# Antibody substitutions against a SpoOB domain protein

The binder, an antibody Fv, covers a face of β-strands on the SpoOB alpha-helical domain-containing protein from Planococcaceae, where glutamates lie among polar and hydrophobic side chains. All structures and binding outcomes here come from computation, not measurement.

Target: MSKHQSLNVNEVLRFANHDFMNQLQLIKMNLDLGRLEEAKNAVEHTAEQCKTFFSINKMGLPKTIDWIHTLEWRYPSIHVKVETNIDEKINQEADNVVCDYLEGAILHIYEALDPFVDQQLSLQIYASNQQFEIEFHLIGHWSQKEHYHILKHPFIMNEEISFTQNEWHMIITKKEGI

Starting design: VH: EVQLQESGPSLVKPSQTLSLTCSVTGDSVADGGWSWIRKFPGNKLEYMGYINVAGDTHYHPSLKSRISITRDTSKNQYYLQLNSVTTEDTATYYCARRFLNYWGQGTSVTVSS VL: DIVLTQSPATLSVTPGDSVSLSCRASQSVSFLLHWYQQKSHESPRLLIKYAEYRESGIPSRFSGSGSGTDFTLSINSVETEDFGMYFCQQSKTRHRTFGGGTKLEIK

This is the structural model for those sequences.
Amino acid sequence: MSKHQSLNVNEVLRFANHDFMNQLQLIKMNLDLGRLEEAKNAVEHTAEQCKTFFSINKMGLPKTIDWIHTLEWRYPSIHVKVETNIDEKINQEADNVVCDYLEGAILHIYEALDPFVDQQLSLQIYASNQQFEIEFHLIGHWSQKEHYHILKHPFIMNEEISFTQNEWHMIITKKEGI
Amino acid sequence: EVQLQESGPSLVKPSQTLSLTCSVTGDSVADGGWSWIRKFPGNKLEYMGYINVAGDTHYHPSLKSRISITRDTSKNQYYLQLNSVTTEDTATYYCARRFLNYWGQGTSVTVSS
Amino acid sequence: DIVLTQSPATLSVTPGDSVSLSCRASQSVSFLLHWYQQKSHESPRLLIKYAEYRESGIPSRFSGSGSGTDFTLSINSVETEDFGMYFCQQSKTRHRTFGGGTKLEIK
Repeated sequence: MSKHQSLNVNEVLRFANHDFMNQLQLIKMNLDLGRLEEAKNAVEHTAEQCKTFFSINKMGLPKTIDWIHTLEWRYPSIHVKVETNIDEKINQEADNVVCDYLEGAILHIYEALDPFVDQQLSLQIYASNQQFEIEFHLIGHWSQKEHYHILKHPFIMNEEISFTQNEWHMIITKKEGI
Repeated sequence: EVQLQESGPSLVKPSQTLSLTCSVTGDSVADGGWSWIRKFPGNKLEYMGYINVAGDTHYHPSLKSRISITRDTSKNQYYLQLNSVTTEDTATYYCARRFLNYWGQGTSVTVSS
Repeated sequence: DIVLTQSPATLSVTPGDSVSLSCRASQSVSFLLHWYQQKSHESPRLLIKYAEYRESGIPSRFSGSGSGTDFTLSINSVETEDFGMYFCQQSKTRHRTFGGGTKLEIK
């Protein structure tokens, strides 16, 4: 990582506890206001996040898994949502290149983000039938006009779907080959 | 601007194979993902599947025994093949970029004896 | 399979009315819900992506809201060009599924 964003165990625990406390306070607030359906929805949302946490670990890429789990804490101007459909581990040879490419993508855009616009990153991760795809979809607003570089690697390729000043959509996928 | 155009037969007999072609201009088939969607009588849409930039495919579970999506990057085209058709396969067929932001104009296919 | 149920099936309105179209998912799709318009003799057109984000070139009278299982497309002050079919579509699964549609027609 080019900038210092390293987190020690104590920092990780602090961030995770703050996130859990915010979720509990939202549930309690809705209960206190008599909003039972909103409180129930908040509980279900929290449970879904926990399932997603465990599902991300199924991808079998330790460096990339740690990168995803700490992303929102290391880059607080971006709100991160992760969805997964992971039936098998991804080949560990992909770990370093995928992680480094995704970090580079964030660094490419981060200082250009409009501080007055919500920035939403969606990561969708698919792995089955000896295939994988990682879909990167950022929606918001930024001043960056330069396209991010094309991934050049023997086993991994990417596709840029769109890049505008409000939307960046790309996919990283397994390249058939060696 | 990306443009897609479907072509193929408008009438296919039951038990035969439906074969459609999508011709793409304004983008390279090799550099993207491409999908087929169909609309049944009564306005029901079904996402049939896609081929990705690496040439890998993903199909709707109900179709996976009968469907094939392929491409020919030298002709800048991609194809739908649907085997063993029945009258239930009568629909308007669309080609589209994988994430459904560009669509062809659609081609009507009737399966009838 | 994730089933998307749209209601009402048909909505008859006068130009200038404001309307809301409902889409309900059989299980959570989080924010991965999109809205399309299809006018007679045209291909579908993307209106709203990821529940609330308007596609470029879509008029501001269209808006989307919701998350999880319950989603709404709102049209503020319907115009004559807005009549047609409206479909929701989820992208949580790779094979994607569409709702059955809502027909917006002139009263």

HC and LC mark the binder's heavy and light chains; unmarked residues belong to the target. Numbering is sequential along each chain. Each variant is compared with the template, the best design so far.

## HC N101D

HC Asn101, in CDR-H3, has no steady target contact. With aspartate there, predicted binding is essentially unchanged, and the template stays. The aspartate makes no steady contact either, and HC Arg97 loses its salt bridge to Glu159 at no evident cost.

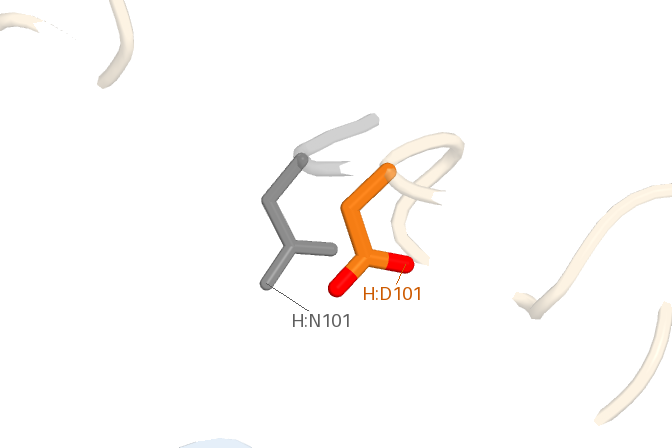
HC N101D, with the old side chain gray and the new orange; target residues, blue in close-ups, are too distant to appear. Throughout, dashed lines are the polar contacts of just the one model drawn; the text goes by what most predictions agree on, which may be fewer bonds.

## HC N52D

HC Asn52, in CDR-H2, hydrogen-bonds to Glu133. The aspartate variant is predicted to bind far more weakly and is dropped. A negative charge now sits beside Glu133, and repulsion probably explains the shifted pose, which loses hydrogen bonds from HC Tyr50 to Glu133 and LC Arg94 to Ser128.

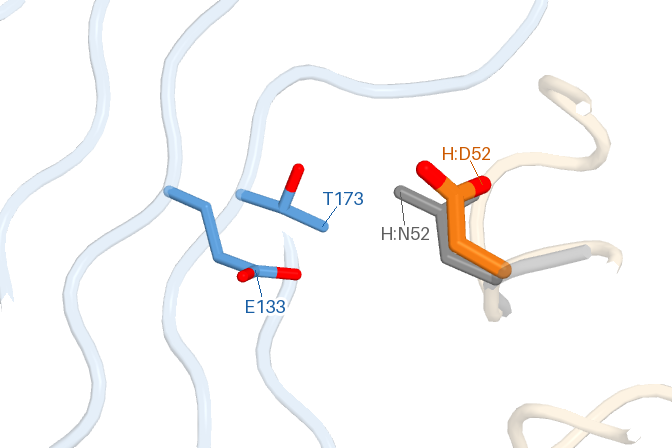
HC N52D with Glu133 and Thr173.

## HC G33D and HC Y50N

HC Gly33, in CDR-H1, hydrogen-bonds to Glu159 through its backbone, while HC Tyr50, in CDR-H2, bonds to Glu133. Replacing both makes predicted binding much weaker, so neither substitution is kept. No reliable pose emerges. Aspartate near Glu159 may be repelled, but the two effects cannot be separated.

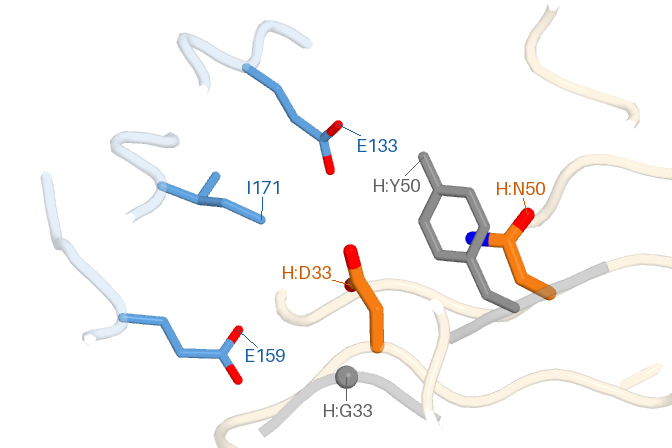
HC G33D and Y50N with Glu133, Glu159 and Ile171.

## LC S91P and LC R94V

In CDR-L3, the LC Ser91 backbone bonds to Gln124, and LC Arg94 rests on Tyr126 and bonds to Ser128. The variant underperforms in silico and is set aside. Proline keeps the backbone bond and valine still touches Tyr126, but the Ser128 bond disappears, as does HC Tyr50's to Glu133. Removing positive charge near an acidic surface may contribute.

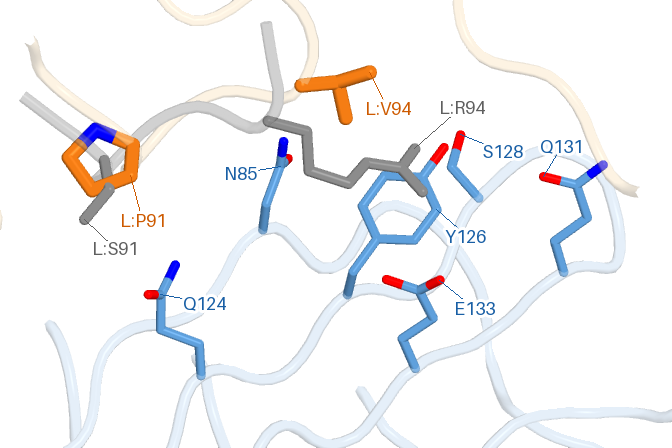
LC S91P and R94V with Gln124, Tyr126, Ser128 and Glu133.

## HC Y50W

Tryptophan replaces HC Tyr50, which hydrogen-bonds to Glu133. Predicted binding is stronger, and this variant becomes the template. Tryptophan only grazes Glu133, while the HC Arg97–Glu159 salt bridge and LC Arg94–Ser128 bond are lost, so the contacts do not explain the gain.

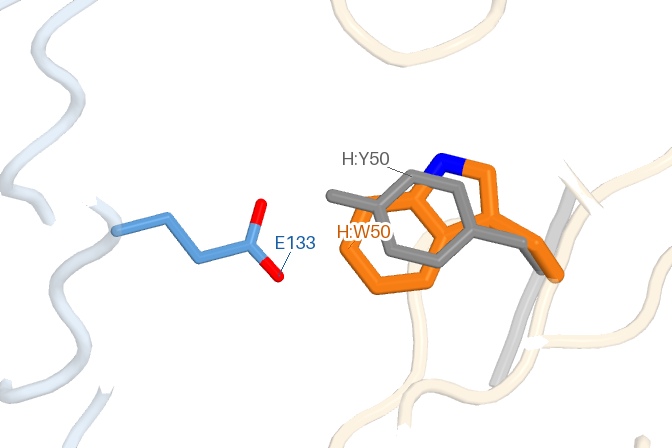
HC Y50W with Glu133.

## HC D56L and HC F99Y

HC Asp56, in CDR-H2, lies against Gln131; HC Phe99, in CDR-H3, covers Ile161, His169 and Ile171. The predicted effect of the pair is negative, and the template stands. Leucine additionally reaches Glu176, and tyrosine adds a hydrogen bond to Glu135. Burying these polar groups may cost more than the new contacts repay.

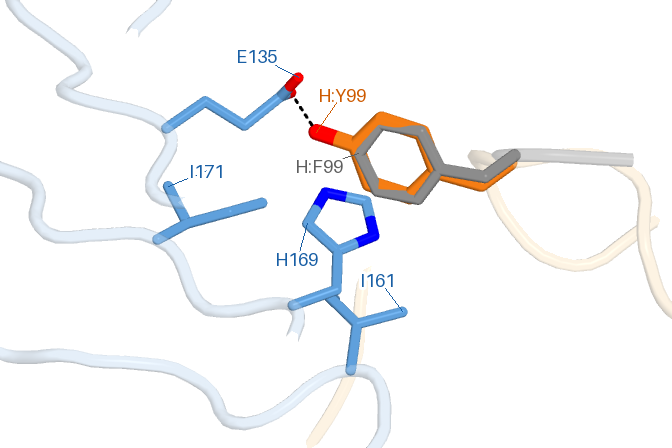
HC F99Y with Glu135, Ile161, His169 and Ile171.

## HC N52D, HC R98N and LC Y50G

HC Asn52 hydrogen-bonds to Glu133, and HC Arg98 forms a salt bridge with it. LC Tyr50, in CDR-L2, bonds to Glu135 and His137 and leans on His137 and Ile139. Substituting all three greatly weakens predicted binding, and none is retained. The pose is undetermined. N52D was already damaging alone, and losing the arginine and the ring plausibly compounds that.

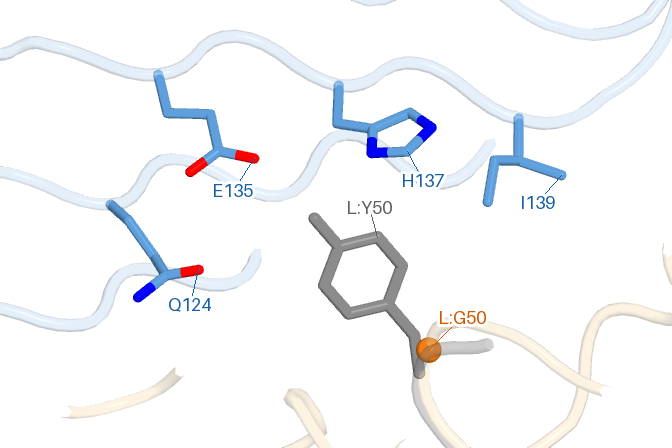
LC Y50G, laid onto the earlier pose, with Gln124, Glu135, His137 and Ile139.

## HC N52Y and LC Y50G

These substitutions replace HC Asn52, a partner of Glu133, and LC Tyr50, which meets Glu135, His137 and Ile139. The variant underperforms badly in silico and is discarded. The new tyrosine lies against Tyr126 and Glu133 without the hydrogen bond, glycine makes no steady contact, and the pose shifts. Added bulk at one site or the missing ring at the other could be responsible.

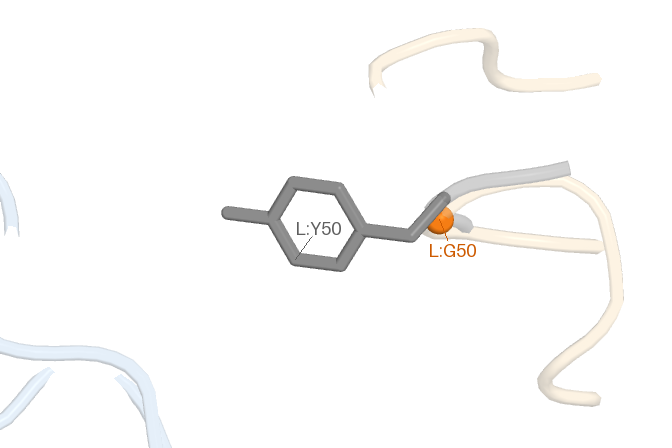
LC Y50G, with the old binder laid onto the new pose and no target residue near enough to draw.

## HC H58N and HC F99T

HC His58, in CDR-H2, has no steady target contact, whereas HC Phe99 covers Ile161, His169 and Ile171. Predicted to bind more tightly, this variant takes over as the template. Asparagine stays clear of the target, and threonine keeps Ile161 and His169. HC Arg98 gains a salt bridge to Glu159, though HC Arg71 loses one to Glu176. The smaller threonine may let CDR-H3 settle closer, but neither substitution is isolated.

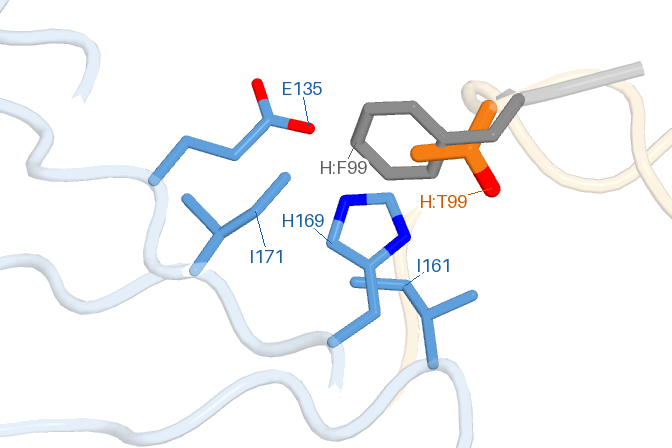
HC F99T with Glu135, Ile161, His169 and Ile171.

## HC A54E

HC Ala54, in CDR-H2, brushes Met157, Thr173 and Lys174. With glutamate, predicted binding is far weaker, so alanine stays. No dependable pose is found; a long acidic side chain may be crowded here or repelled by nearby Glu176.

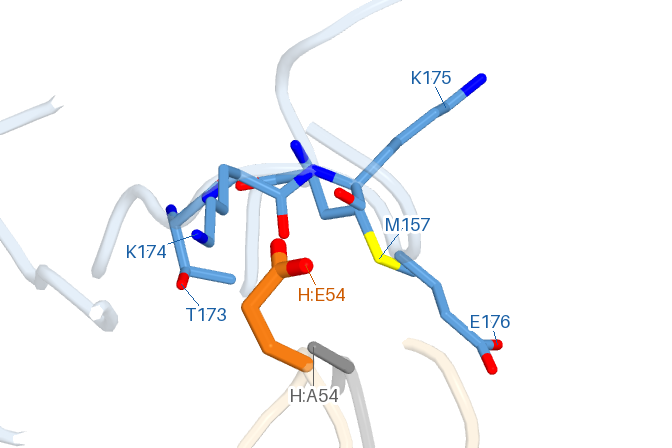
HC A54E, laid onto the earlier pose, with Met157, Thr173, Lys174 and Glu176.

## HC N101K, LC Y50N and LC K92R

HC Asn101 grazes Ile161, LC Tyr50 rests on and bonds to His137, and LC Lys92 lightly touches Glu83, Asn85, Gln124 and Tyr126. The predicted effect is strongly negative, leaving the template unchanged. In a shifted pose, the new arginine pairs with Glu135 and bonds to Tyr126 through its backbone, the asparagine meets Gln131, and the lysine has no steady partner. Losing the LC Tyr50 ring may again unseat the binder, though it is never changed alone.

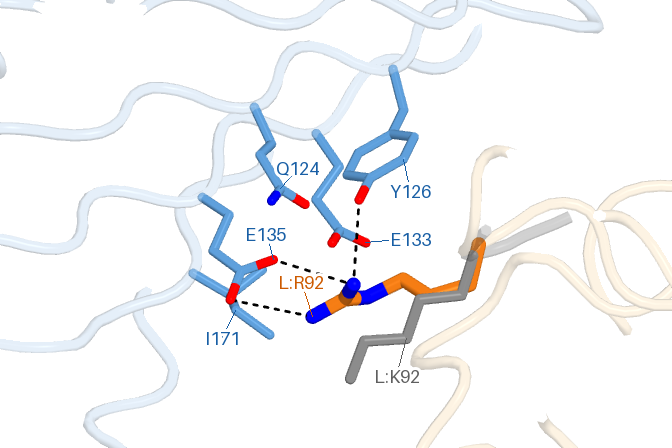
LC K92R, with the old binder laid onto the new pose, near Gln124, Tyr126 and Glu135.

## HC W50Y, HC N101D and LC F31W

HC Trp50 grazes Glu133, HC Asn101 grazes Ile161, and LC Phe31, in CDR-L1, lies on Lys81. The variant outperforms the template in silico and replaces it. The restored tyrosine bonds to Glu133, aspartate remains peripheral, and the new tryptophan spreads across Lys81, Val82, Glu83 and Ser122. HC Val53 also gains a backbone bond to Glu159. The broader ring is a plausible contributor, since N101D alone was neutral and HC Tyr50 earlier trailed tryptophan, but it is not tested separately.

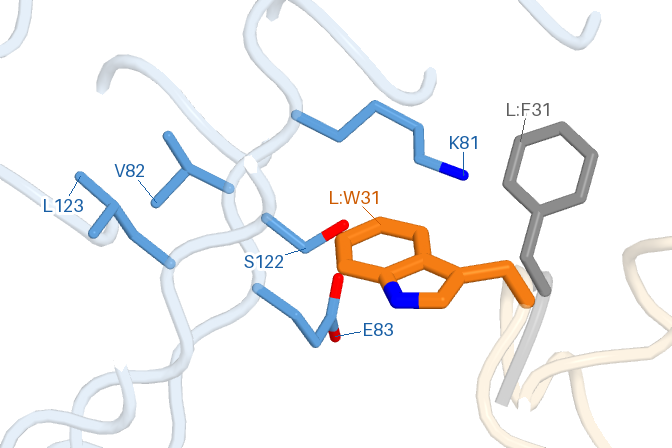
LC F31W with Lys81, Val82, Glu83 and Ser122.

## HC D56L, HC T99F and HC D101N

HC Asp56 touches Gln131, HC Thr99 rests on Ile161, and HC Asp101 skims Ile161. Predicted binding is about the same after these substitutions, which are not adopted. Leucine adds Glu176, phenylalanine adds Glu135, His169 and Ile171, and asparagine has no steady contact. Lost hydrogen bonds from HC Val53 to Glu159 and HC Arg97 to Ile161 may offset the extra packing.

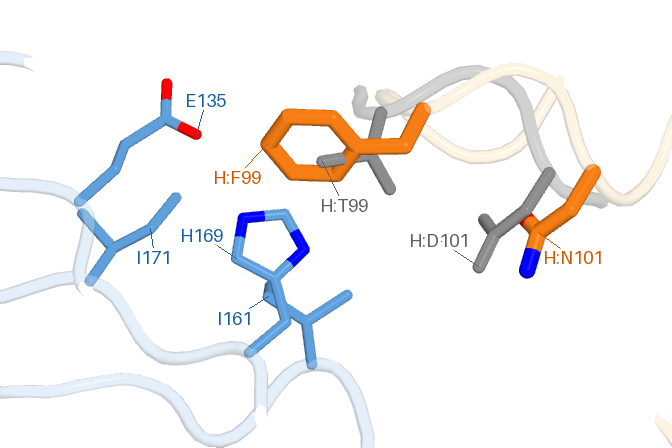
HC T99F and D101N with Glu135, Ile161, His169 and Ile171.

## HC V53P, HC T99F and LC W31F

HC Val53 lies against Met157 and Glu159, bonding to the latter through its backbone. HC Thr99 touches Ile161, and LC Trp31 spans Lys81 to Glu83 and Ser122. The variant is predicted to bind much more weakly and is dropped. Proline, which has no backbone NH, keeps the packing but loses the bond. HC Phe99 broadens its contacts, LC Phe31 misses Val82, and HC Tyr50 leaves Glu133. Since T99F was tolerated in the previous combination, the other substitutions are likelier causes.

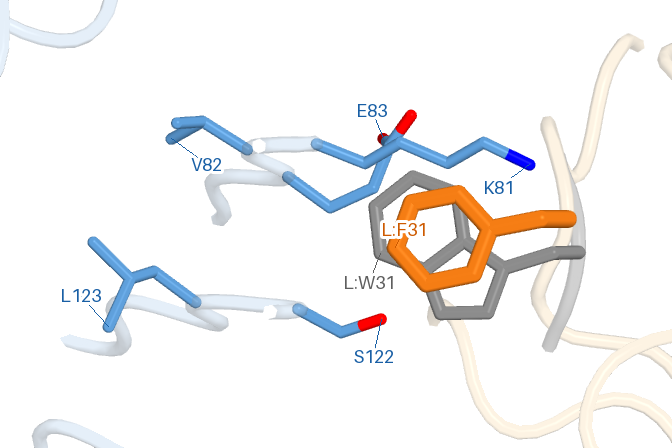
LC W31F with Lys81, Val82, Glu83 and Ser122.

## HC G33K, HC V53H and HC A54I

HC Gly33 and HC Val53 both make backbone bonds to Glu159; the valine also meets Met157, and HC Ala54 brushes Met157 and Thr173. Predicted binding is far weaker, and the template is retained. No pose can be trusted, but enlarging all three side chains probably overfills this close-fitting region.

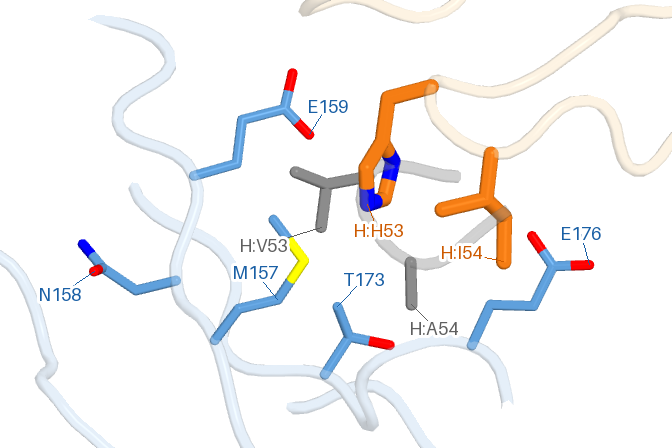
HC V53H and A54I with Met157, Glu159 and Thr173.

## HC Y50M

HC Tyr50 lies against Glu133 and hydrogen-bonds to it. Methionine has no clear predicted effect, so tyrosine stays. The new side chain only skims Glu133, and LC Lys92 gains a backbone bond to Gln124. As with tryptophan, the tyrosine's hydrogen bond appears dispensable.

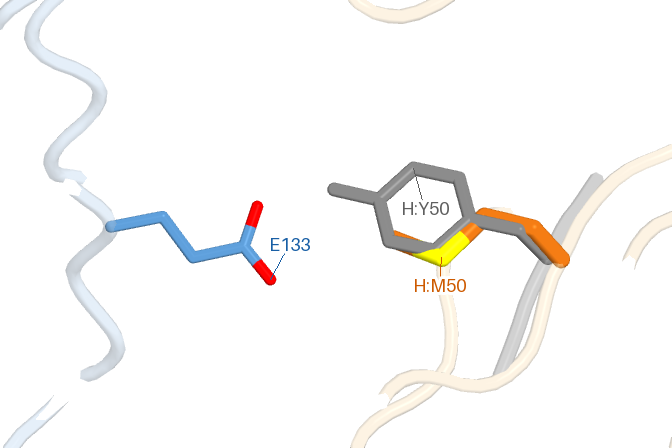
HC Y50M with Glu133.

## The best design and what the target favors

The best design carries HC H58N, F99T and N101D with LC F31W. It is predicted to bind far more tightly than the starting design, with a confidently modelled interface.

Final design: VH: EVQLQESGPSLVKPSQTLSLTCSVTGDSVADGGWSWIRKFPGNKLEYMGYINVAGDTNYHPSLKSRISITRDTSKNQYYLQLNSVTTEDTATYYCARRTLDYWGQGTSVTVSS VL: DIVLTQSPATLSVTPGDSVSLSCRASQSVSWLLHWYQQKSHESPRLLIKYAEYRESGIPSRFSGSGSGTDFTLSINSVETEDFGMYFCQQSKTRHRTFGGGTKLEIK

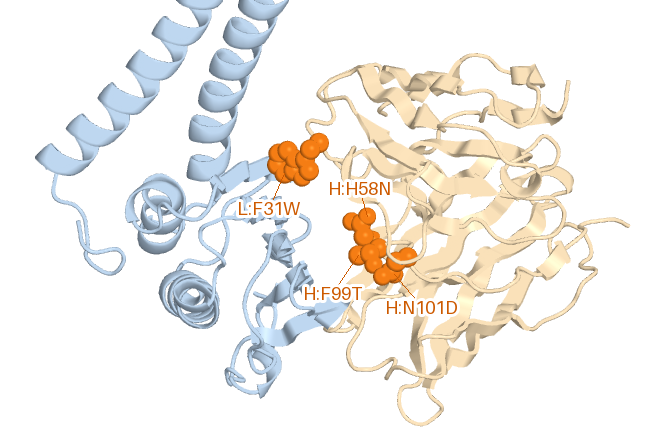
The final complex, with the target pale blue, the binder pale orange and side chains that differ from the start as orange spheres.

The predictions favor hydrogen-bond donors and positive charge facing the central glutamates: HC Asn52 and LC Arg94 at Glu133, and HC Arg98 bridging Glu133 and Glu159. Near Met157 and Glu159, they favor compact residues at HC 33, 53 and 54, with the backbone bonds preserved. On the evidence of combined substitutions, they also favor aromatic rings at LC 31, over Lys81 to Glu83, and LC 50, against His137.

HC 50 accepts tyrosine, tryptophan or methionine, and threonine suffices at HC 99 against Ile161. The clearest things to avoid are acidic side chains at HC 52 and 54. Added bulk around Glu159, proline at HC 53 and removal of the LC Tyr50 ring are also suspect, though each appears only alongside other substitutions.